The surface this binder covers on its target, a CBS domain protein from Pseudoxanthomonas, is made of a long loop, the face of a neighboring helix and a few short strands, with greasy side chains lying among charged ones. The binder is a nanobody that reaches it mainly through CDR3 and CDR2. All the structures and outcomes here come from computation, so they are plausible predictions that nobody has measured.

Target: MKVRDVMNPDACVVSLDDTAQQAATLMAENDIASLPVVDEGQLAGVVSDRDIALNVVAEGRSASTSVRDVMTSRAIYCIDDEDVDDVLSRMARLASNRLPVVDHGGKLVGILIRR

Starting nanobody: QVQLVESGGGPVEAGGSLRLSCAASGRTSSIKEMAWFRQAPGKEREFLSVLNLRFGRTSIADSVKGRFTMSRDPAKITVYLQMNGLKPEDTAVYYCAAAEFYSVGFDPGVFEDADWGQGTQVTVSS

Predicted starting complex, target first:
């Protein structure tokens, strides 16, 4: 069974040019701690509530600071044709519950959720 | 577990070149990415480059872009760091790391749980 057979294809995302406020609003609305960041559909990174706390609020920067300047680029991901049990096993070892899924071209195509 | 062995370090004059290599052995089928880092005395470990083993794509830190190039041996799990135009501030221990996940961009935290080599010393004299 492949990751694309079980992933959520409707991932909530932001773009590099969205603001920290827009990202935080989406996190609050969807009760999630991080969002994939895309650039023209390509996975470019991940932005988290911790990134916003540390890189915007703690630094005294504006809530309009772009996601490009906030994110730490801590995006790990899997590929949509990987074996799902192998990927879930790796996620469990890293205590990760949400993992972006890309195709062979690096385009974000979904999110794999463990639990 | 994966064992990583770096080689190719040593003394070099400013402006010179070195090619580092890192050979992986052990459970190499689990490796998704390999990366180079360096650490100068009294400084934090600095990310330099990462190679995606599935697609062969590389990323390189802006601080060394244009001078350093990462590549791999297509026949085995060995990666290289070609270092040109070396400067005294490039003096550091250079480390290879291997990760079980793919990553995008530069991420100093992604390799926190990686397997690491012992490092190879690069010393650039004026």
């Amino acid at each position: 069974m492949k990751v694309r057979d079980v992933m959520n294809p409707d991932a909530c995302v932001v773009s590099l040019d969205d603001t920290a406020q827009q990202a935080a609003t989406l996190m609050a609305e969807n009760d999630i701690a991080s969002l994939p960041v895309v650039d023209e559909g390509q996975l470019a990174g991940v932005v988290s509530d911790r990134d916003i706390a540390l890189n915007v609020v703690a630094e005294g920067r504006s809530a309009s600071t772009s996601v490009r300047d906030v994110m730490t680029s801590r995006a790990i991901y899997c590929i949509d044709d990987e074996d799902v049990d192998d990927v879930l096993s790796r996620m469990a070892r890293l205590a990760s519950n949400r993992l972006p899924v890309v195709d062979h071209g690096g385009k974000l195509v979904g999110i794999l959720i463990r639990r | 577990q994966v064992q990583l062995v770096e080689s190719g370090g040593g003394p070099v004059e400013a402006g010179g070149s070195l090619r580092l290599s890192c050979a992986a052995s052990g459970r190499t089928s689990s490796i998704k990415e390999m990366a180079w880092f360096r650490q100068a005395p009294g400084k934090e470990r600095e990310f330099l480059s990462v190679l995606n083993l599935r697609f062969g794509r590389t990323s390189i830190a802006d601080s060394v872009k244009g001078r350093f190039t990462m590549s791999r041996d297509p026949a085995k799990i060995t990666v290289y760091l070609q270092m040109n135009g070396l400067k005294p501030e490039d003096t550091a221990v250079y480390y290879c790391a291997a990760a079980e996940f793919y990553s995008v961009g530069f991420d100093p935290g992604v390799f926190e749980d990686a397997d690491w080599g012992q490092g190879t010393q690069v010393t650039v004299s004026s």

Numbering runs sequentially along each chain, not by an antibody scheme. Every swap is in the nanobody, and each design is compared with the baseline, meaning the best design so far.

The first design makes F101L in CDR3, and predicted affinity falls sharply. The nanobody's F101 sits in a largely hydrophobic pocket formed by target I76, R90, M91, L94 and L99. With leucine, the model cannot place the binder reliably, so there are no new contacts to inspect. My reading is that a smaller, non-aromatic side chain underfills the pocket.

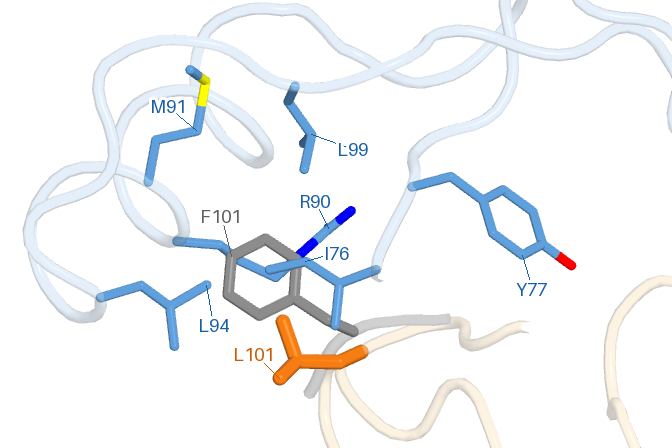
F101L beside target I76, Y77, R90, M91, L94 and L99, with the old side chain in gray, the new one in orange and target residues in blue. The close-ups each come from a single predicted structure, whose polar contacts are dashed; the description keeps to bonds found in a majority of the models.

The predicted outcome of V104I, further along CDR3, is essentially no change. Valine lies against target L43, A44, A75 and Y77, and its backbone hydrogen-bonds to that of A75. Isoleucine keeps all of this except the A44 contact. The extra carbon seems to be tolerated without adding anything, and the baseline stays.

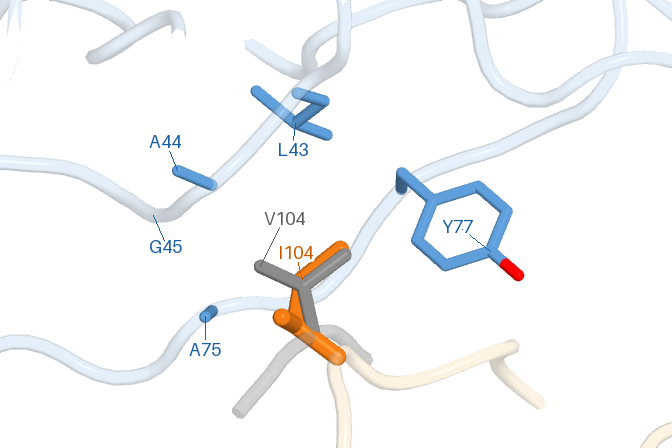
V104I with target L43, A44, G45, A75 and Y77.

Bottom line on E100D+S103P+D113E, all in CDR3: much poorer predicted binding. In the baseline, E100 forms a salt bridge with target R93 and a backbone hydrogen bond to R90. S103 grazes target A75, I76 and Y77, and D113 rests on target L94. The variant has no trustworthy bound structure. A shorter acid at 100 or a proline stiffening the loop could be responsible, but this design cannot separate the swaps.

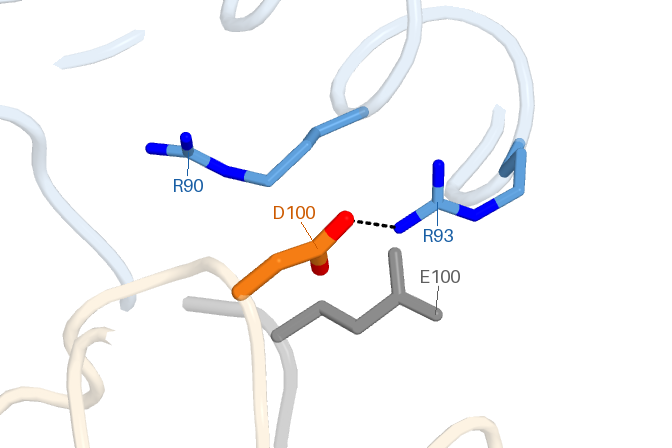
E100D with target R90 and R93.

If R54Q+R57K is made in CDR2, binding is likely to be comparable. R54 lies on target I79, hydrogen-bonds to target H104 and forms a salt bridge with D81. Glutamine gives up the salt bridge and keeps the rest, while lysine at 57 loses only a faint touch on H104. The salt bridge therefore looks dispensable, as exposed ones often are because water competes for both charges. Neither swap is kept.

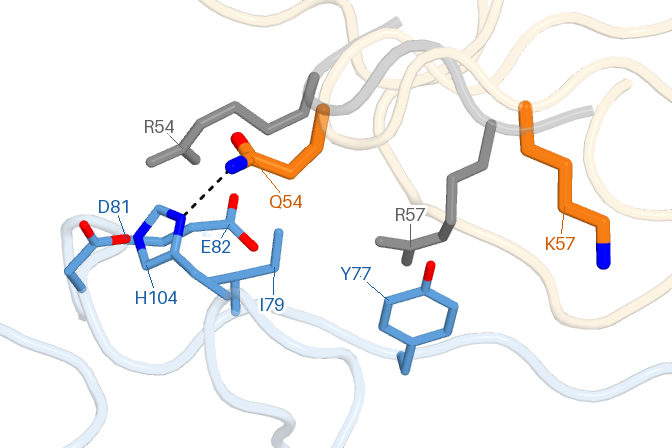
R54Q+R57K with target Y77, I79, D81, E82 and H104.

F101W+F106V, compared with the baseline, is predicted to enhance affinity greatly. Tryptophan meets the same target residues as phenylalanine did (I76, R90, M91, L94 and L99), but its larger ring system probably fills the space better. That would fit the earlier loss with leucine. At 106, phenylalanine only brushed target S73, and valine has no lasting contact. The swaps come together, so neither can claim the gain alone, and both enter the baseline.

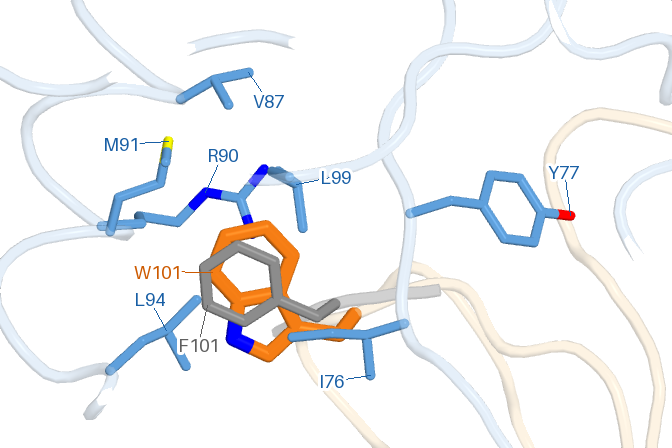
F101W with target I76, Y77, V87, R90, M91, L94 and L99.

Next, E100D+Y102L makes the binder engage the target far worse in the model. Locally, little moves. D100 still reaches target R90 and R93, and L102, like the tyrosine, pairs its backbone with target Y77 and lies against Y77 and I79. Between them, however, W101 loses target M91 and L99. Changing its neighbors may unseat the tryptophan, and new contacts from binder K32 to target E82 and binder D113 to target L94 evidently do not compensate.

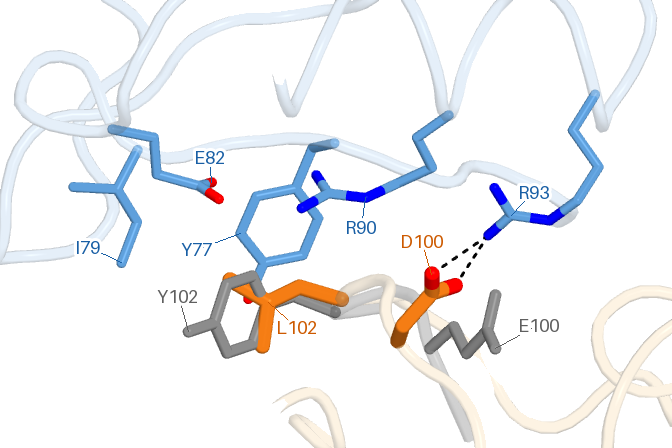
Y102L+E100D with target Y77, I79, E82, R90 and R93.

With Y102P alone, predicted affinity drops steeply. Proline retains the backbone hydrogen bond and packing with target Y77 but no longer reaches I79. Elsewhere, binder W101 picks up target V87, binder S103 engages target R74, and binder D107 leaves R74. Uncovering I79 or restricting the loop may be costly in this baseline, though the contacts hardly account for so large a loss.

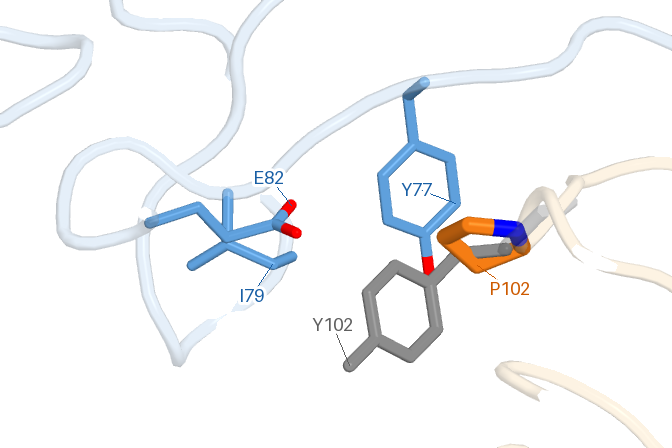
Y102P with target Y77, I79 and E82.

For G109S, the expected result is no real change in binding. This CDR3 glycine only skims target R74, and serine makes no consistent contact. The position appears peripheral enough to accept a small side chain, and the baseline is unchanged.

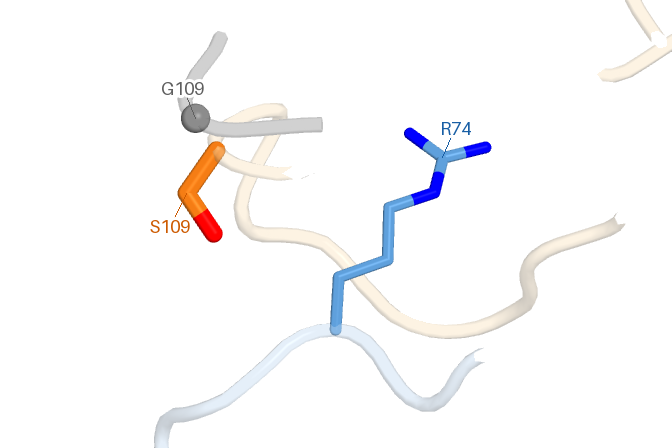
G109S with target R74.

The verdict on R54H+W101L+V110I is much weaker predicted binding. The swaps replace the arginine on target I79, D81 and H104, the tryptophan in the pocket, and a CDR3 valine at the fringe of target R74 and I76. No dependable complex emerges. Leucine at 101 is the main suspect, since it had the same effect by itself, but the other swaps may contribute.

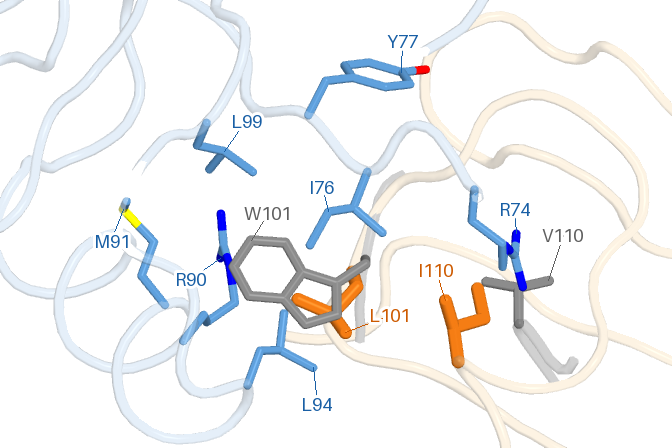
W101L+V110I with target R74, I76, Y77, R90, M91, L94 and L99.

Make R54P+R57Y+V110I, and binding is likely to be poorer. Proline at 54 gives up the arginine's hold on target I79, D81 and H104. Tyrosine at 57 finds no stable partner, and I110 remains marginal. Binder S103 gains hydrogen bonds to target R74, while binder V104 loses its packing on target A75. Since glutamine was tolerated at 54, losing I79 and H104 probably matters more than losing the charge, although no swap is isolated here.

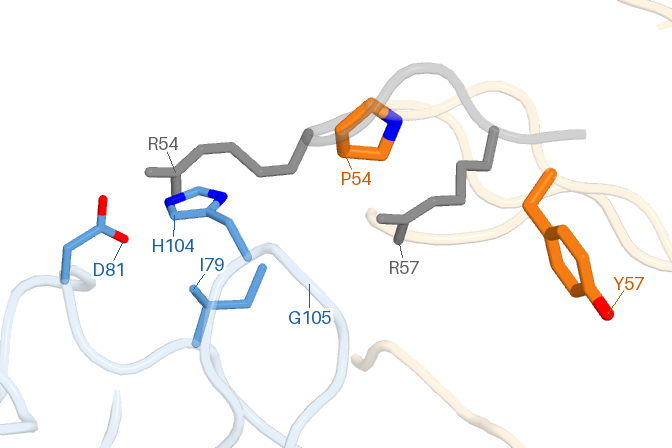
R54P+R57Y with target I79, D81, H104 and G105.

Against the baseline, V104Y is predicted to reduce affinity. Tyrosine keeps target L43, A44 and the backbone bond to A75, but loses the packing that valine had on A75 and Y77. Gains elsewhere, including a salt bridge from binder E112 to target R74, do not rescue it. Given that isoleucine was neutral, this site seems to suit a compact branched side chain better than a long aromatic one.

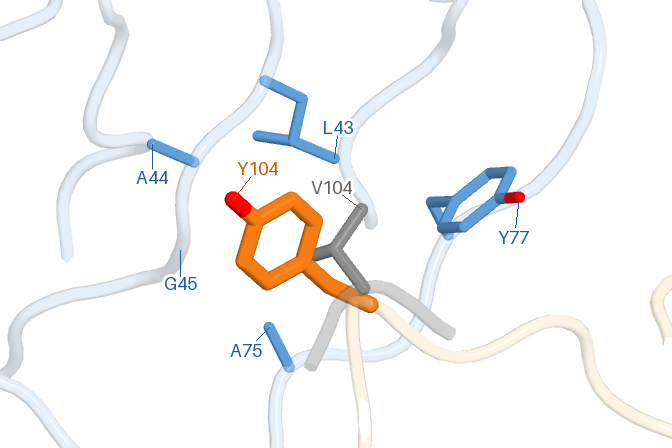
V104Y with target L43, A44, G45, A75 and Y77.

R54F makes the nanobody bind better, according to the model. Phenylalanine trades the salt bridge to target D81 and the hydrogen bond to H104 for packing on H104, while staying on I79. Next door, binder F55 gains target Y77, V102 and G105. The adjacent rings apparently cover this patch better than a flexible, charged arginine allowed. R54F joins the baseline.

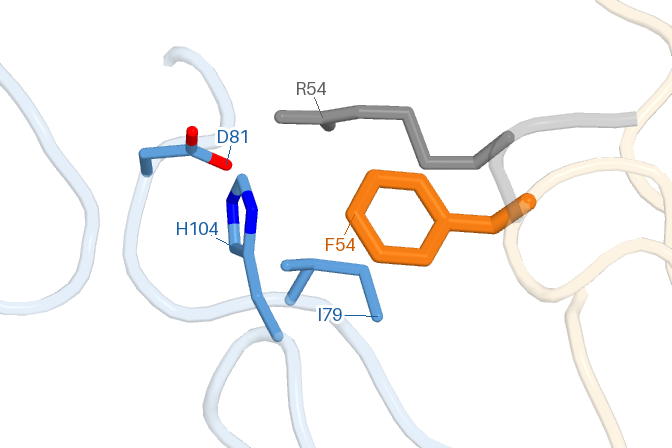
R54F with target I79, D81 and H104.

When the binder carries F54E+F55V+D107N, its computed affinity falls a long way. Glutamate hardly reaches target I79 and H104, and it brings a negative charge near D81. Valine loses the whole footprint of F55, which spans target Y77, I79, V102, H104, G105 and G106. In CDR3, N107 turns packing on target S73 into a hydrogen bond, and binder E33 and S103 gain contacts with target R74. Stripping the CDR2 rings is the likeliest cause, with the new polar contacts unable to replace them.

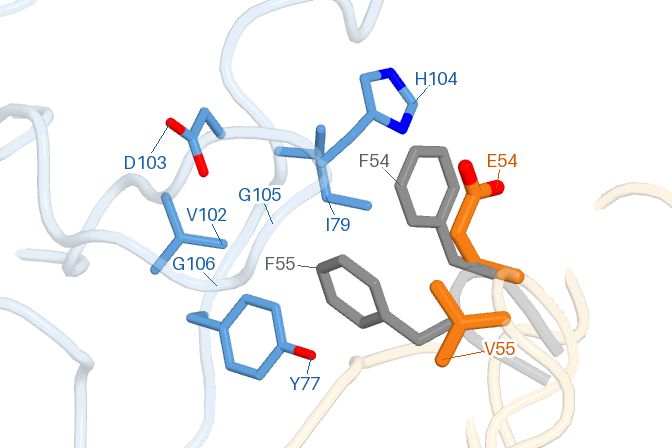
F55V+F54E with target Y77, I79, V102, D103, H104, G105 and G106.

The outcome of N52I in CDR2 is a predicted loss. Asparagine hydrogen-bonds to target Y77, whereas isoleucine cannot and merely brushes it. Binder F55 also slips off target V102, G105 and G106, although binder S103 gains target R74. I infer that N52 helps position CDR2, a job that extra hydrophobicity does not do.

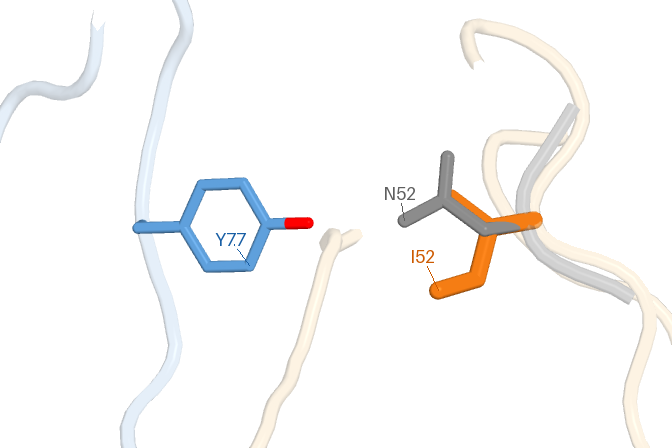
N52I with target Y77.

Bottom line on R57T+Y102P+D113Y: improved predicted binding, and all these swaps are kept. Neither T57 nor Y113 has a lasting target contact, and P102 again holds target Y77 while releasing I79. Binder S103 hydrogen-bonds to target R74, and binder K32 no longer sits near the like-charged target R90.

Y102P alone was strongly unfavorable earlier, so context matters. Perhaps F54 and F55 now cover I79 well enough, or perhaps the accompanying swaps help. The contacts do not settle it, especially as the S103 bond to R74 also appears in losing designs.

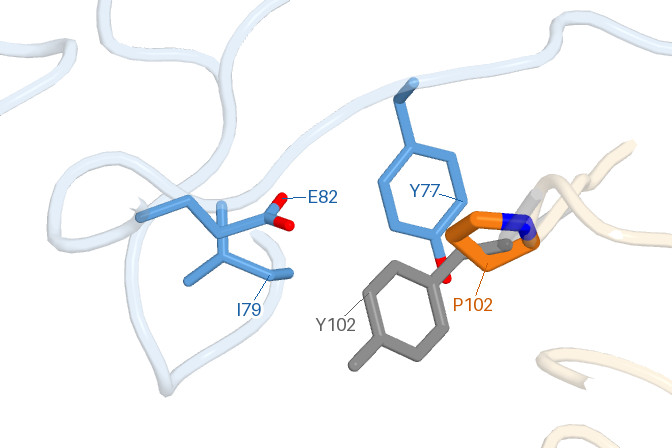
Y102P with target Y77, I79 and E82.

This last design is the best overall. It carries R54F+R57T+F101W+Y102P+F106V+D113Y, has a confidently modelled interface, and is predicted to bind far better than the start.

Final nanobody: QVQLVESGGGPVEAGGSLRLSCAASGRTSSIKEMAWFRQAPGKEREFLSVLNLFFGTTSIADSVKGRFTMSRDPAKITVYLQMNGLKPEDTAVYYCAAAEWPSVGVDPGVFEYADWGQGTQVTVSS

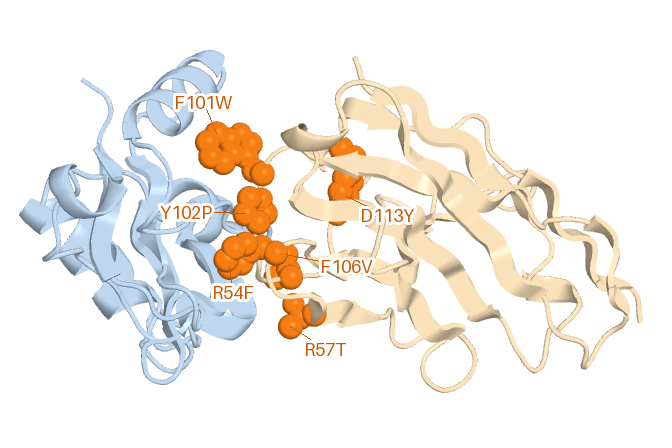
The whole final complex, with the target in pale blue, the binder in pale orange and side chains that differ from the start as orange spheres.

For this target, the predictions favor a large aromatic at binder position 101, with tryptophan filling the pocket of target I76, V87, R90, M91, L94 and L99. They favor aromatics at binder 54 and 55 over target I79 and H104, supported by binder N52 hydrogen-bonding to target Y77. CDR3 should keep its backbone pairing with target Y77 and A75, with valine or isoleucine at binder 104. E100 is the safer choice opposite target R90 and R93, though aspartate was only tried in combinations. Position 102 depends on context, while 57 and 109 contribute little direct contact.

The predictions argue against leucine at 101, tyrosine at 104, isoleucine at 52, and changes that pull 54 and 55 off their patch. Extra salt bridges or hydrogen bonds around the rim do not appear to make up for weaker packing at these sites.